# Substitutions in a minibinder against RecX

The target was regulatory protein RecX from Candidatus Glomeribacter gigasporarum.

Target sequence: MSDARFAEHLVAQRAARFGVRKIIAELKQHAVDEAQLAVLSAQLRESELARARAVWQKKYGSAPKTPAERARQMRFLAMRGFEADTLHPLFKNNL

Starting binder sequence: MEEIVEKYKKMSEEERGEFLENFKKLDALGAKIISEFMPKEEAEEKLKEKKKRAEELIKALKKVS

Predicted structure:
Amino acid sequence: MSDARFAEHLVAQRAARFGVRKIIAELKQHAVDEAQLAVLSAQLRESELARARAVWQKKYGSAPKTPAERARQMRFLAMRGFEADTLHPLFKNNL
Amino acid sequence: MEEIVEKYKKMSEEERGEFLENFKKLDALGAKIISEFMPKEEAEEKLKEKKKRAEELIKALKKVS
Repeated sequence: MSDARFAEHLVAQRAARFGVRKIIAELKQHAVDEAQLAVLSAQLRESELARARAVWQKKYGSAPKTPAERARQMRFLAMRGFEADTLHPLFKNNL
Repeated sequence: MEEIVEKYKKMSEEERGEFLENFKKLDALGAKIISEFMPKEEAEEKLKEKKKRAEELIKALKKVS
């Protein structure tokens, strides 16, 4: 069945707080077909760095001062579903 | 793009028509999210590139027999 309207609504409700892995996992639970998931994954990745930075800014707002703090901040964003390919450049050059 | 084309090839003609309609809606959603989360100058450049890639993908999908 076409679930584009449902997927559109769920993504709009989740994009500010969660990364692509968590959003796609939730859509899979609602039987959104694999071709739609592939399109949605690609769409969400276009903005994922910017969305991850916004979440980081709201939660922490200041760069980590120690390796332990950096690991903790990265784990939080990974738990929100942001991909490693997003988090590595975020913490390297884009805070 | 290649993953999407491969999945599209496996669809019936009816499924392909529905997929193309839904793709346009989801592409518009992606553009809206980019506009919400990126500074205007960065978003404008990203949206220009995105539009070009979307047009190229639709063209490639229409060539699938």

All structures and changes in binding described here were computed predictions, not measurements.

## K7->H/K50->E

Checked in silico, K7->H/K50->E looked like a major downgrade from the starting design, which remained the parent. Binder K7, in helix 1, had rested against target E34, A35 and A38, while K50, in helix 3, had hydrogen-bonded to target Q43. The mutant could not be placed reliably on the target. Reversing the charge at position 50, near target E46, may have been unfavorable, but neither substitution was tested alone.

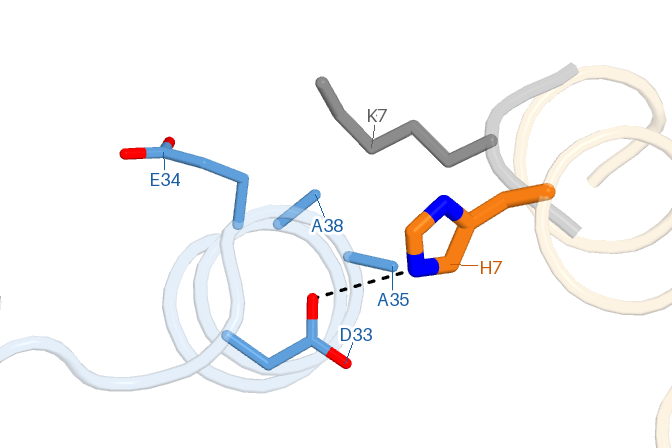
K7->H beside target D33, E34, A35 and A38, with the old side chain in gray, the new one in orange and target residues in blue. Throughout, dashed lines are the polar contacts of just the one model drawn; a bond that most other predictions lack is treated as absent in the text.

## L29->A/A31->L

Engineered into the parent, L29->A/A31->L was predicted to loosen binding greatly. In binder helix 2, L29 had packed against target E8 and V11, whereas alanine reached only E8. The new L31 merely grazed target Q43. Contacts also shifted elsewhere: binder K7 traded target E34 and A35 for a salt bridge with D33. Losing the nonpolar contact with target V11 plausibly contributed to the drop.

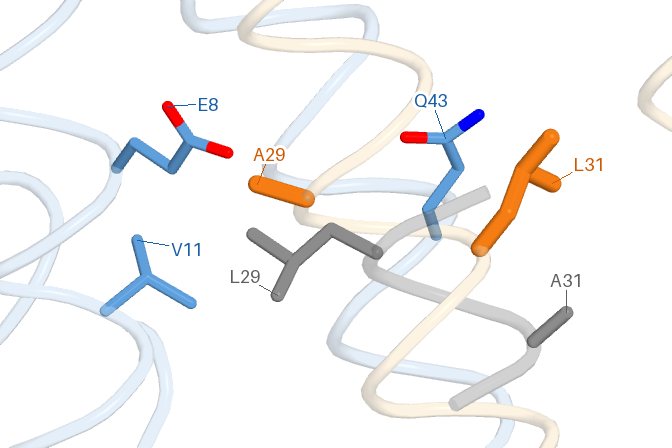
L29->A/A31->L with target E8, V11 and Q43.

## K7->V/L29->V/K50->M

With K7->V/L29->V/K50->M, the binder was predicted to hold the target far less firmly. No dependable model of the complex emerged. Valine at binder position 29 would have less reach toward target E8 and V11, and methionine could not donate the hydrogen bond that K50 gave target Q43, so more than one cause was possible.

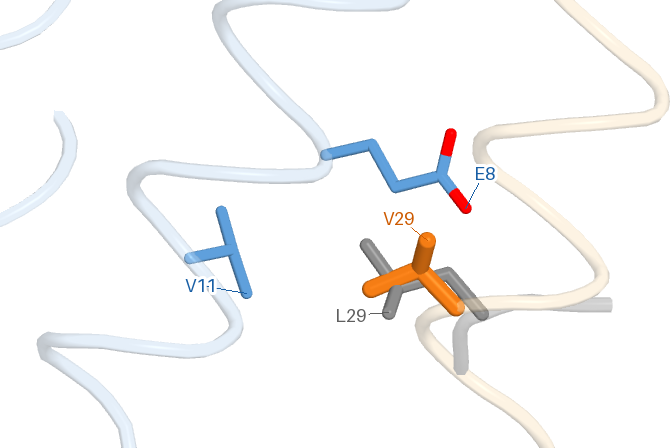
L29->V with target E8 and V11.

## F23->Y/L26->R/L29->M

In silico, F23->Y/L26->R/L29->M looked like a wash, and it was not carried forward. All three positions lay in binder helix 2. Y23 still packed against target V39, and M29 kept target E8 and V11 while adding L40. R26 retained leucine's contacts with target V39 and L40, formed a salt bridge with E8, and hydrogen-bonded to Q36 and the backbone of A4.

Binder D27, meanwhile, lost its hydrogen bond to target Q43. The new side chains were probably tolerated because they preserved the existing packing, but the added polar contacts brought no net gain.

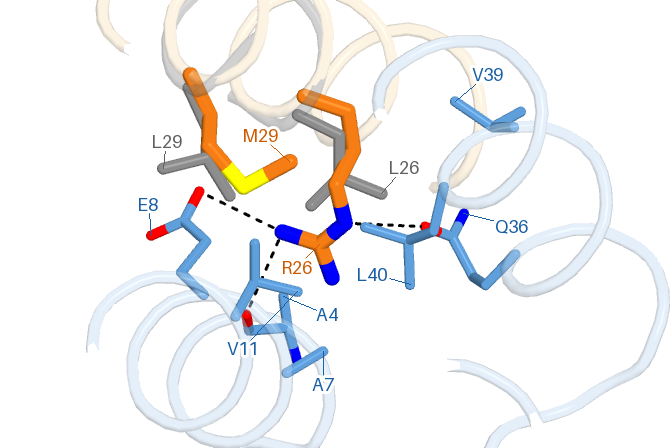
L26->R and L29->M among target A4, E8, V11, Q36, V39 and L40.

## F23->V/L29->N/F37->Y

Introducing F23->V/L29->N/F37->Y into the parent sharply weakened predicted binding and left the binder's position uncertain. In the parent, F23 had covered target V39, L29 had met target E8 and V11, and F37 had lain against target A16, R51 and A54. Each hydrophobic side chain became smaller or more polar, which may have undermined packing along helix 2.

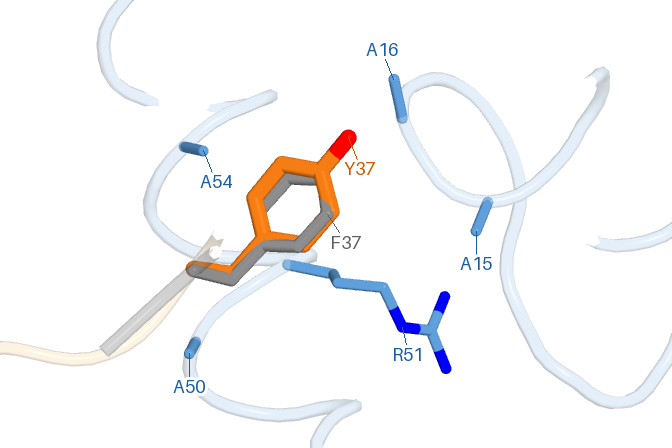
F37->Y with target A15, A16, A50, R51 and A54.

## M11->R/L29->G

With M11->R/L29->G, the modelled hold on the target was much weaker. Binder M11, in a loop, had only brushed target A35, and arginine there gained a salt bridge with target D33. G29, lacking a side chain, lost target V11 and scarcely met E8. Binder D27 and K50 also stopped hydrogen-bonding to target Q43. Glycine probably cost both packing and helix stability, more than a new salt bridge could repay.

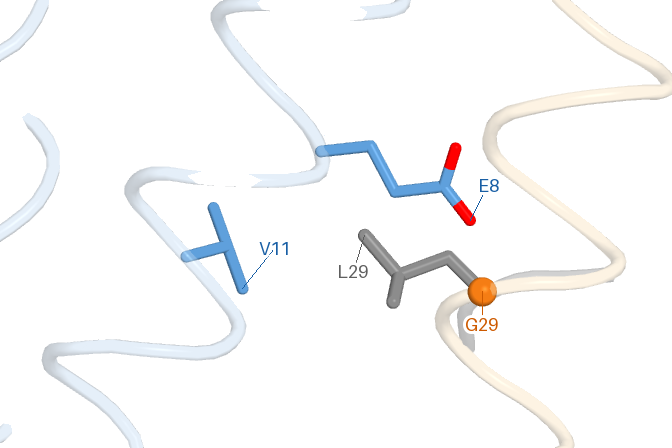
L29->G with target E8 and V11.

## R53->T/E55->K

Checked computationally, R53->T/E55->K appeared to be a large step down. In binder helix 3, R53 had formed a salt bridge with target E46, while threonine made no lasting contact. The bond from binder D27 to target Q43 disappeared too. Position 55 had no stable contact before or after, so the lost salt bridge was the likelier cause, though an indirect effect of K55 remained possible.

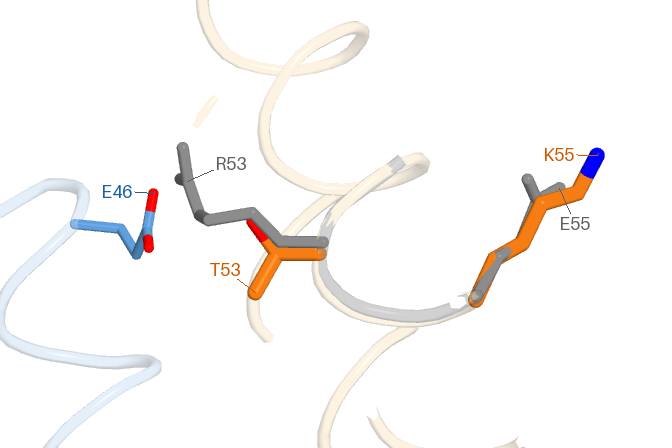
R53->T/E55->K with target E46.

## K7->N/F37->Q/K50->L

Built into the parent, K7->N/F37->Q/K50->L was predicted to loosen binding severely. The mutant had no trustworthy docked arrangement from which to read contacts. It lacked both the aromatic ring that had lain against target A16, R51 and A54 and the amine that had bonded to target Q43. Either loss could have mattered, as could the change at binder position 7.

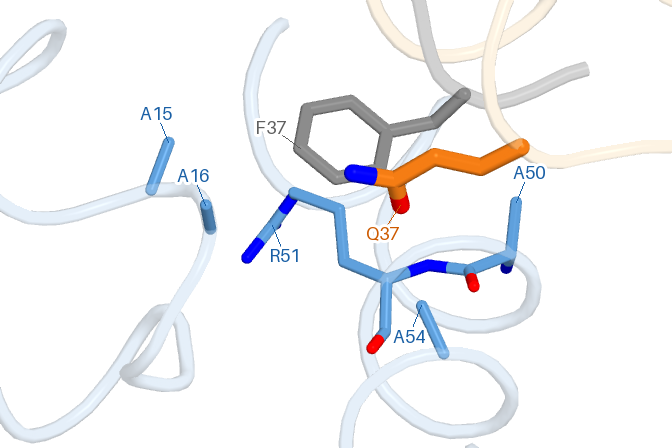
F37->Q with target A15, A16, A50, R51 and A54.

## F19->S/L26->D/I33->V

With F19->S/L26->D/I33->V, the binder was expected to grip far less firmly. Binder F19 had packed against target A35 and V39, and serine kept neither contact. D26 stayed against target V39 and L40 and hydrogen-bonded to Q36, while binder position 33 made only glancing contacts with either side chain. Plausible costs were the missing ring and a carboxylate set beside nonpolar residues and near target E8, where arginine had been tolerated.

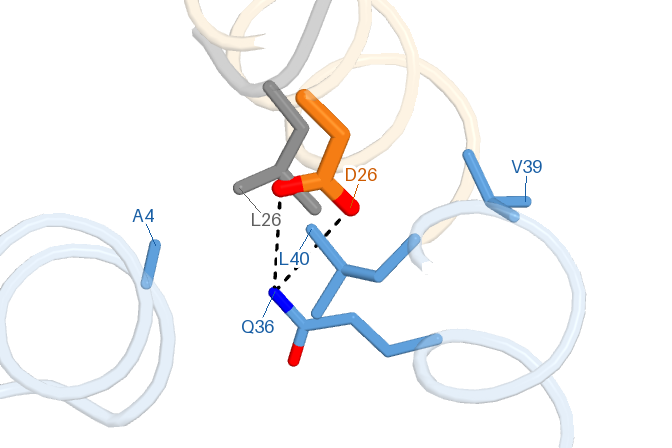
L26->D with target A4, Q36, V39 and L40.

## A31->T/I34->L/K46->Q

In the calculation, A31->T/I34->L/K46->Q looked like a substantial downgrade. Binder position 31 still made no steady contact, and L34 packed against target S47 as well as E46. Binder K46 had both packed against target E46 and formed a salt bridge with it, but glutamine offered only a hydrogen bond to its backbone. The lost charge pairing may have outweighed the added packing.

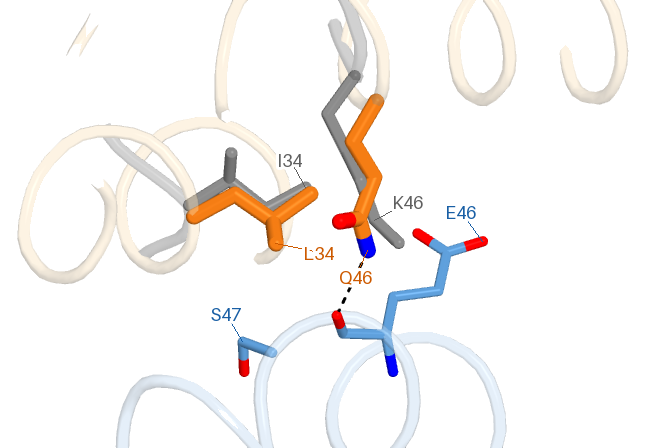
I34->L and K46->Q with target E46 and S47.

## M38->A/R53->N

Placed in the parent, M38->A/R53->N markedly reduced computed binding. Binder M38, in the loop after helix 2, had rested on target A50, which alanine hardly reached. N53 kept only a faint contact with target E46 in place of a salt bridge, and binder D27 let go of target Q43. As with R53->T, this suggested that the arginine mattered, although both mutants carried another substitution.

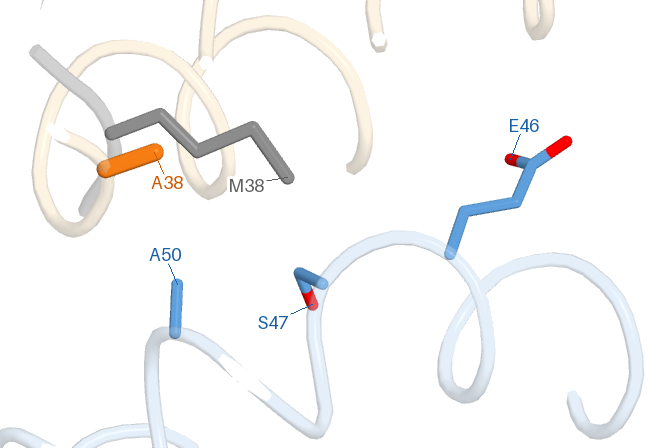
M38->A with target E46, S47 and A50.

## I34->V/K46->R

With I34->V/K46->R, the predicted hold was far weaker, although both substitutions were conservative. Binder I34 had packed against target E46, whereas the shorter valine just skimmed E46 and S47. Binder R46 kept the positive charge but bonded to the backbone of target E46, without lysine's packing or salt bridge. Side-chain geometry apparently mattered here as well as charge.

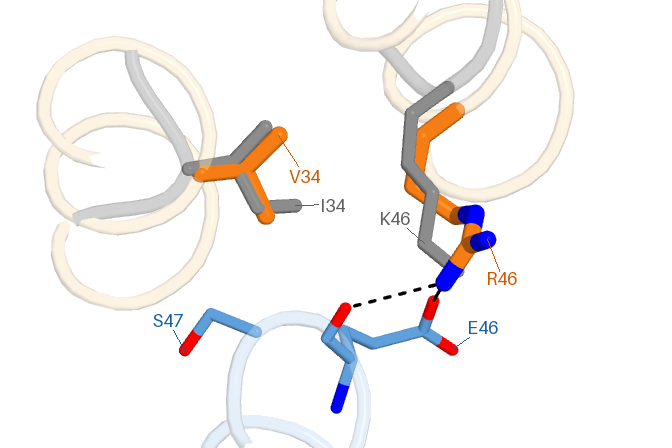
I34->V/K46->R with target E46 and S47.

## I4->F/E18->D/M38->E

Checked in silico, I4->F/E18->D/M38->E looked like an upgrade, and it became the parent. In binder helix 1, F4 kept isoleucine's contacts with target A38 and V39 and extended to A42. D18 lost a marginal contact with target M1, and binder E38 rested on target A50 as methionine had.

Elsewhere, binder K50 gained a salt bridge with target E46, while K7 stopped packing against target E34 and A35, and I34 eased away from target E46. Wider coverage of a nonpolar patch by the ring and the new salt bridge were both reasonable explanations, but no substitution was isolated.

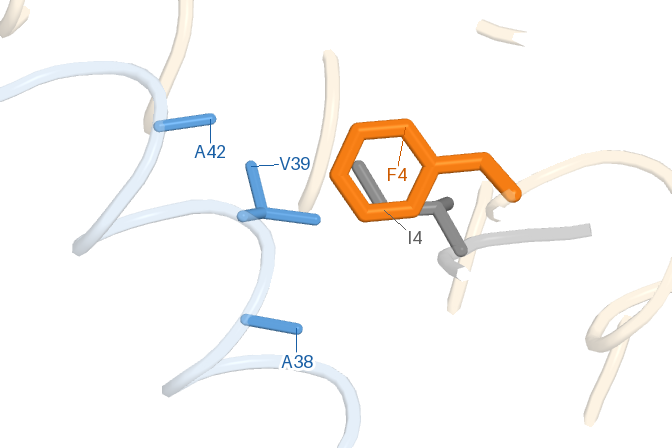
I4->F with target A38, V39 and A42.

## E3->Q/K7->I

Engineered into the new parent, E3->Q/K7->I was predicted to tighten binding, and both substitutions were carried forward. Binder position 3 had no persistent contact in parent or mutant. Position 7 exchanged a light touch on target A38 for one on A35. These contacts did not explain the gain.

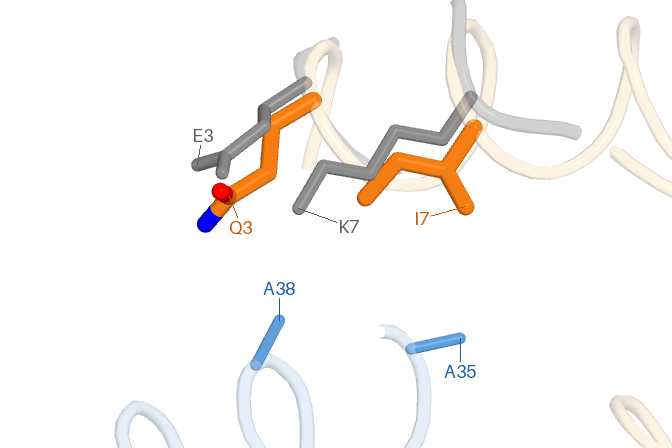
E3->Q/K7->I with target A35 and A38.

## D27->F/L29->F/K50->R

With D27->F/L29->F/K50->R, the binder was modelled as holding much less firmly than the parent. F27 could not reproduce aspartate's hydrogen bond to target Q43, while F29 added target A12 to E8 and V11. R50 kept lysine's links to target Q43 and E46, but binder R53 lost its salt bridge with E46. The bulkier side chains may have disturbed this polar network or fitted poorly despite their extra packing.

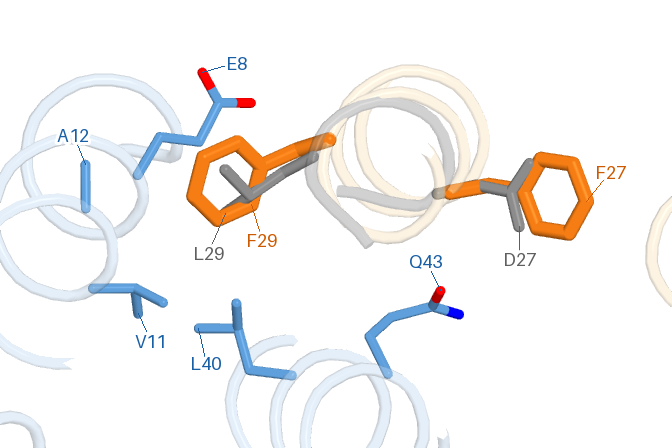
D27->F and L29->F with target E8, V11, A12, L40 and Q43.

## M11->L/L26->F/I34->V

Assessed in silico, M11->L/L26->F/I34->V looked like a steep downgrade and yielded no reliable bound structure. In the parent, M11 and I34 had made only slight contacts, whereas L26 had sat against target V39 and L40. A rigid ring might not have fitted where leucine and flexible arginine did, but there were no contacts to confirm this.

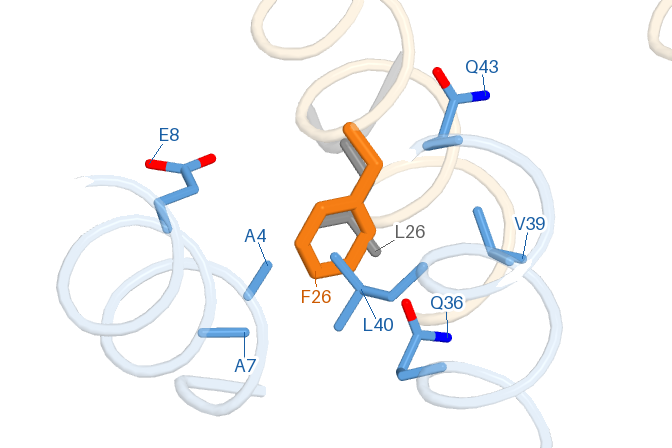
L26->F, laid onto the parent's pose, among target A4, E8, Q36, V39, L40 and Q43.

## The resulting design and what the predictions favored

The best design combined I4->F/E18->D/M38->E with E3->Q/K7->I. It had a confidently modelled interface and was predicted to bind better than the start.

Final binder sequence: MEQFVEIYKKMSEEERGDFLENFKKLDALGAKIISEFEPKEEAEEKLKEKKKRAEELIKALKKVS

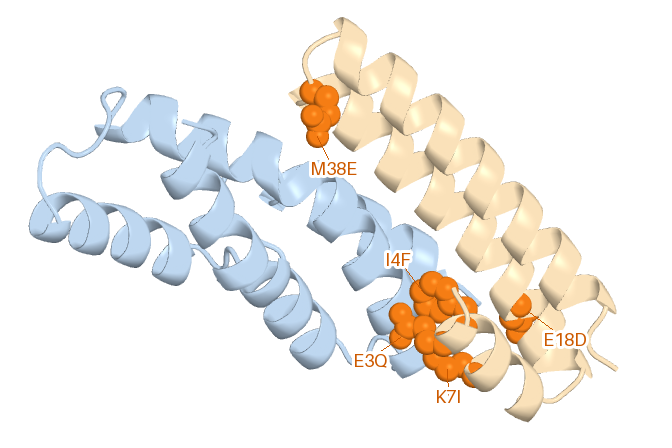
The final complex, with the target in pale blue, the binder in pale orange and side chains that differ from the start as orange spheres.

Because every mutant combined substitutions, preferences at single positions were inferences. The predictions favored hydrophobic cover around target V39, supplied by binder F4, F19, F23 and L26. They also favored leucine or methionine at binder position 29, against target E8 and V11, and phenylalanine at 37, against target A16 and R51. Binder Y23 and R26 were tolerated alongside M29, and either methionine or glutamate at 38 was long enough to rest on target A50.

Around target Q43 and E46, the predictions favored keeping binder D27, K46, K50 and R53, although one mutant lost the D27 hydrogen bond without net cost. They disfavored mutants that removed these positive charges, shortened binder L29, replaced F19 or F37 with more polar residues, or put aspartate or phenylalanine at position 26. Extra contacts alone did not ensure better predicted binding.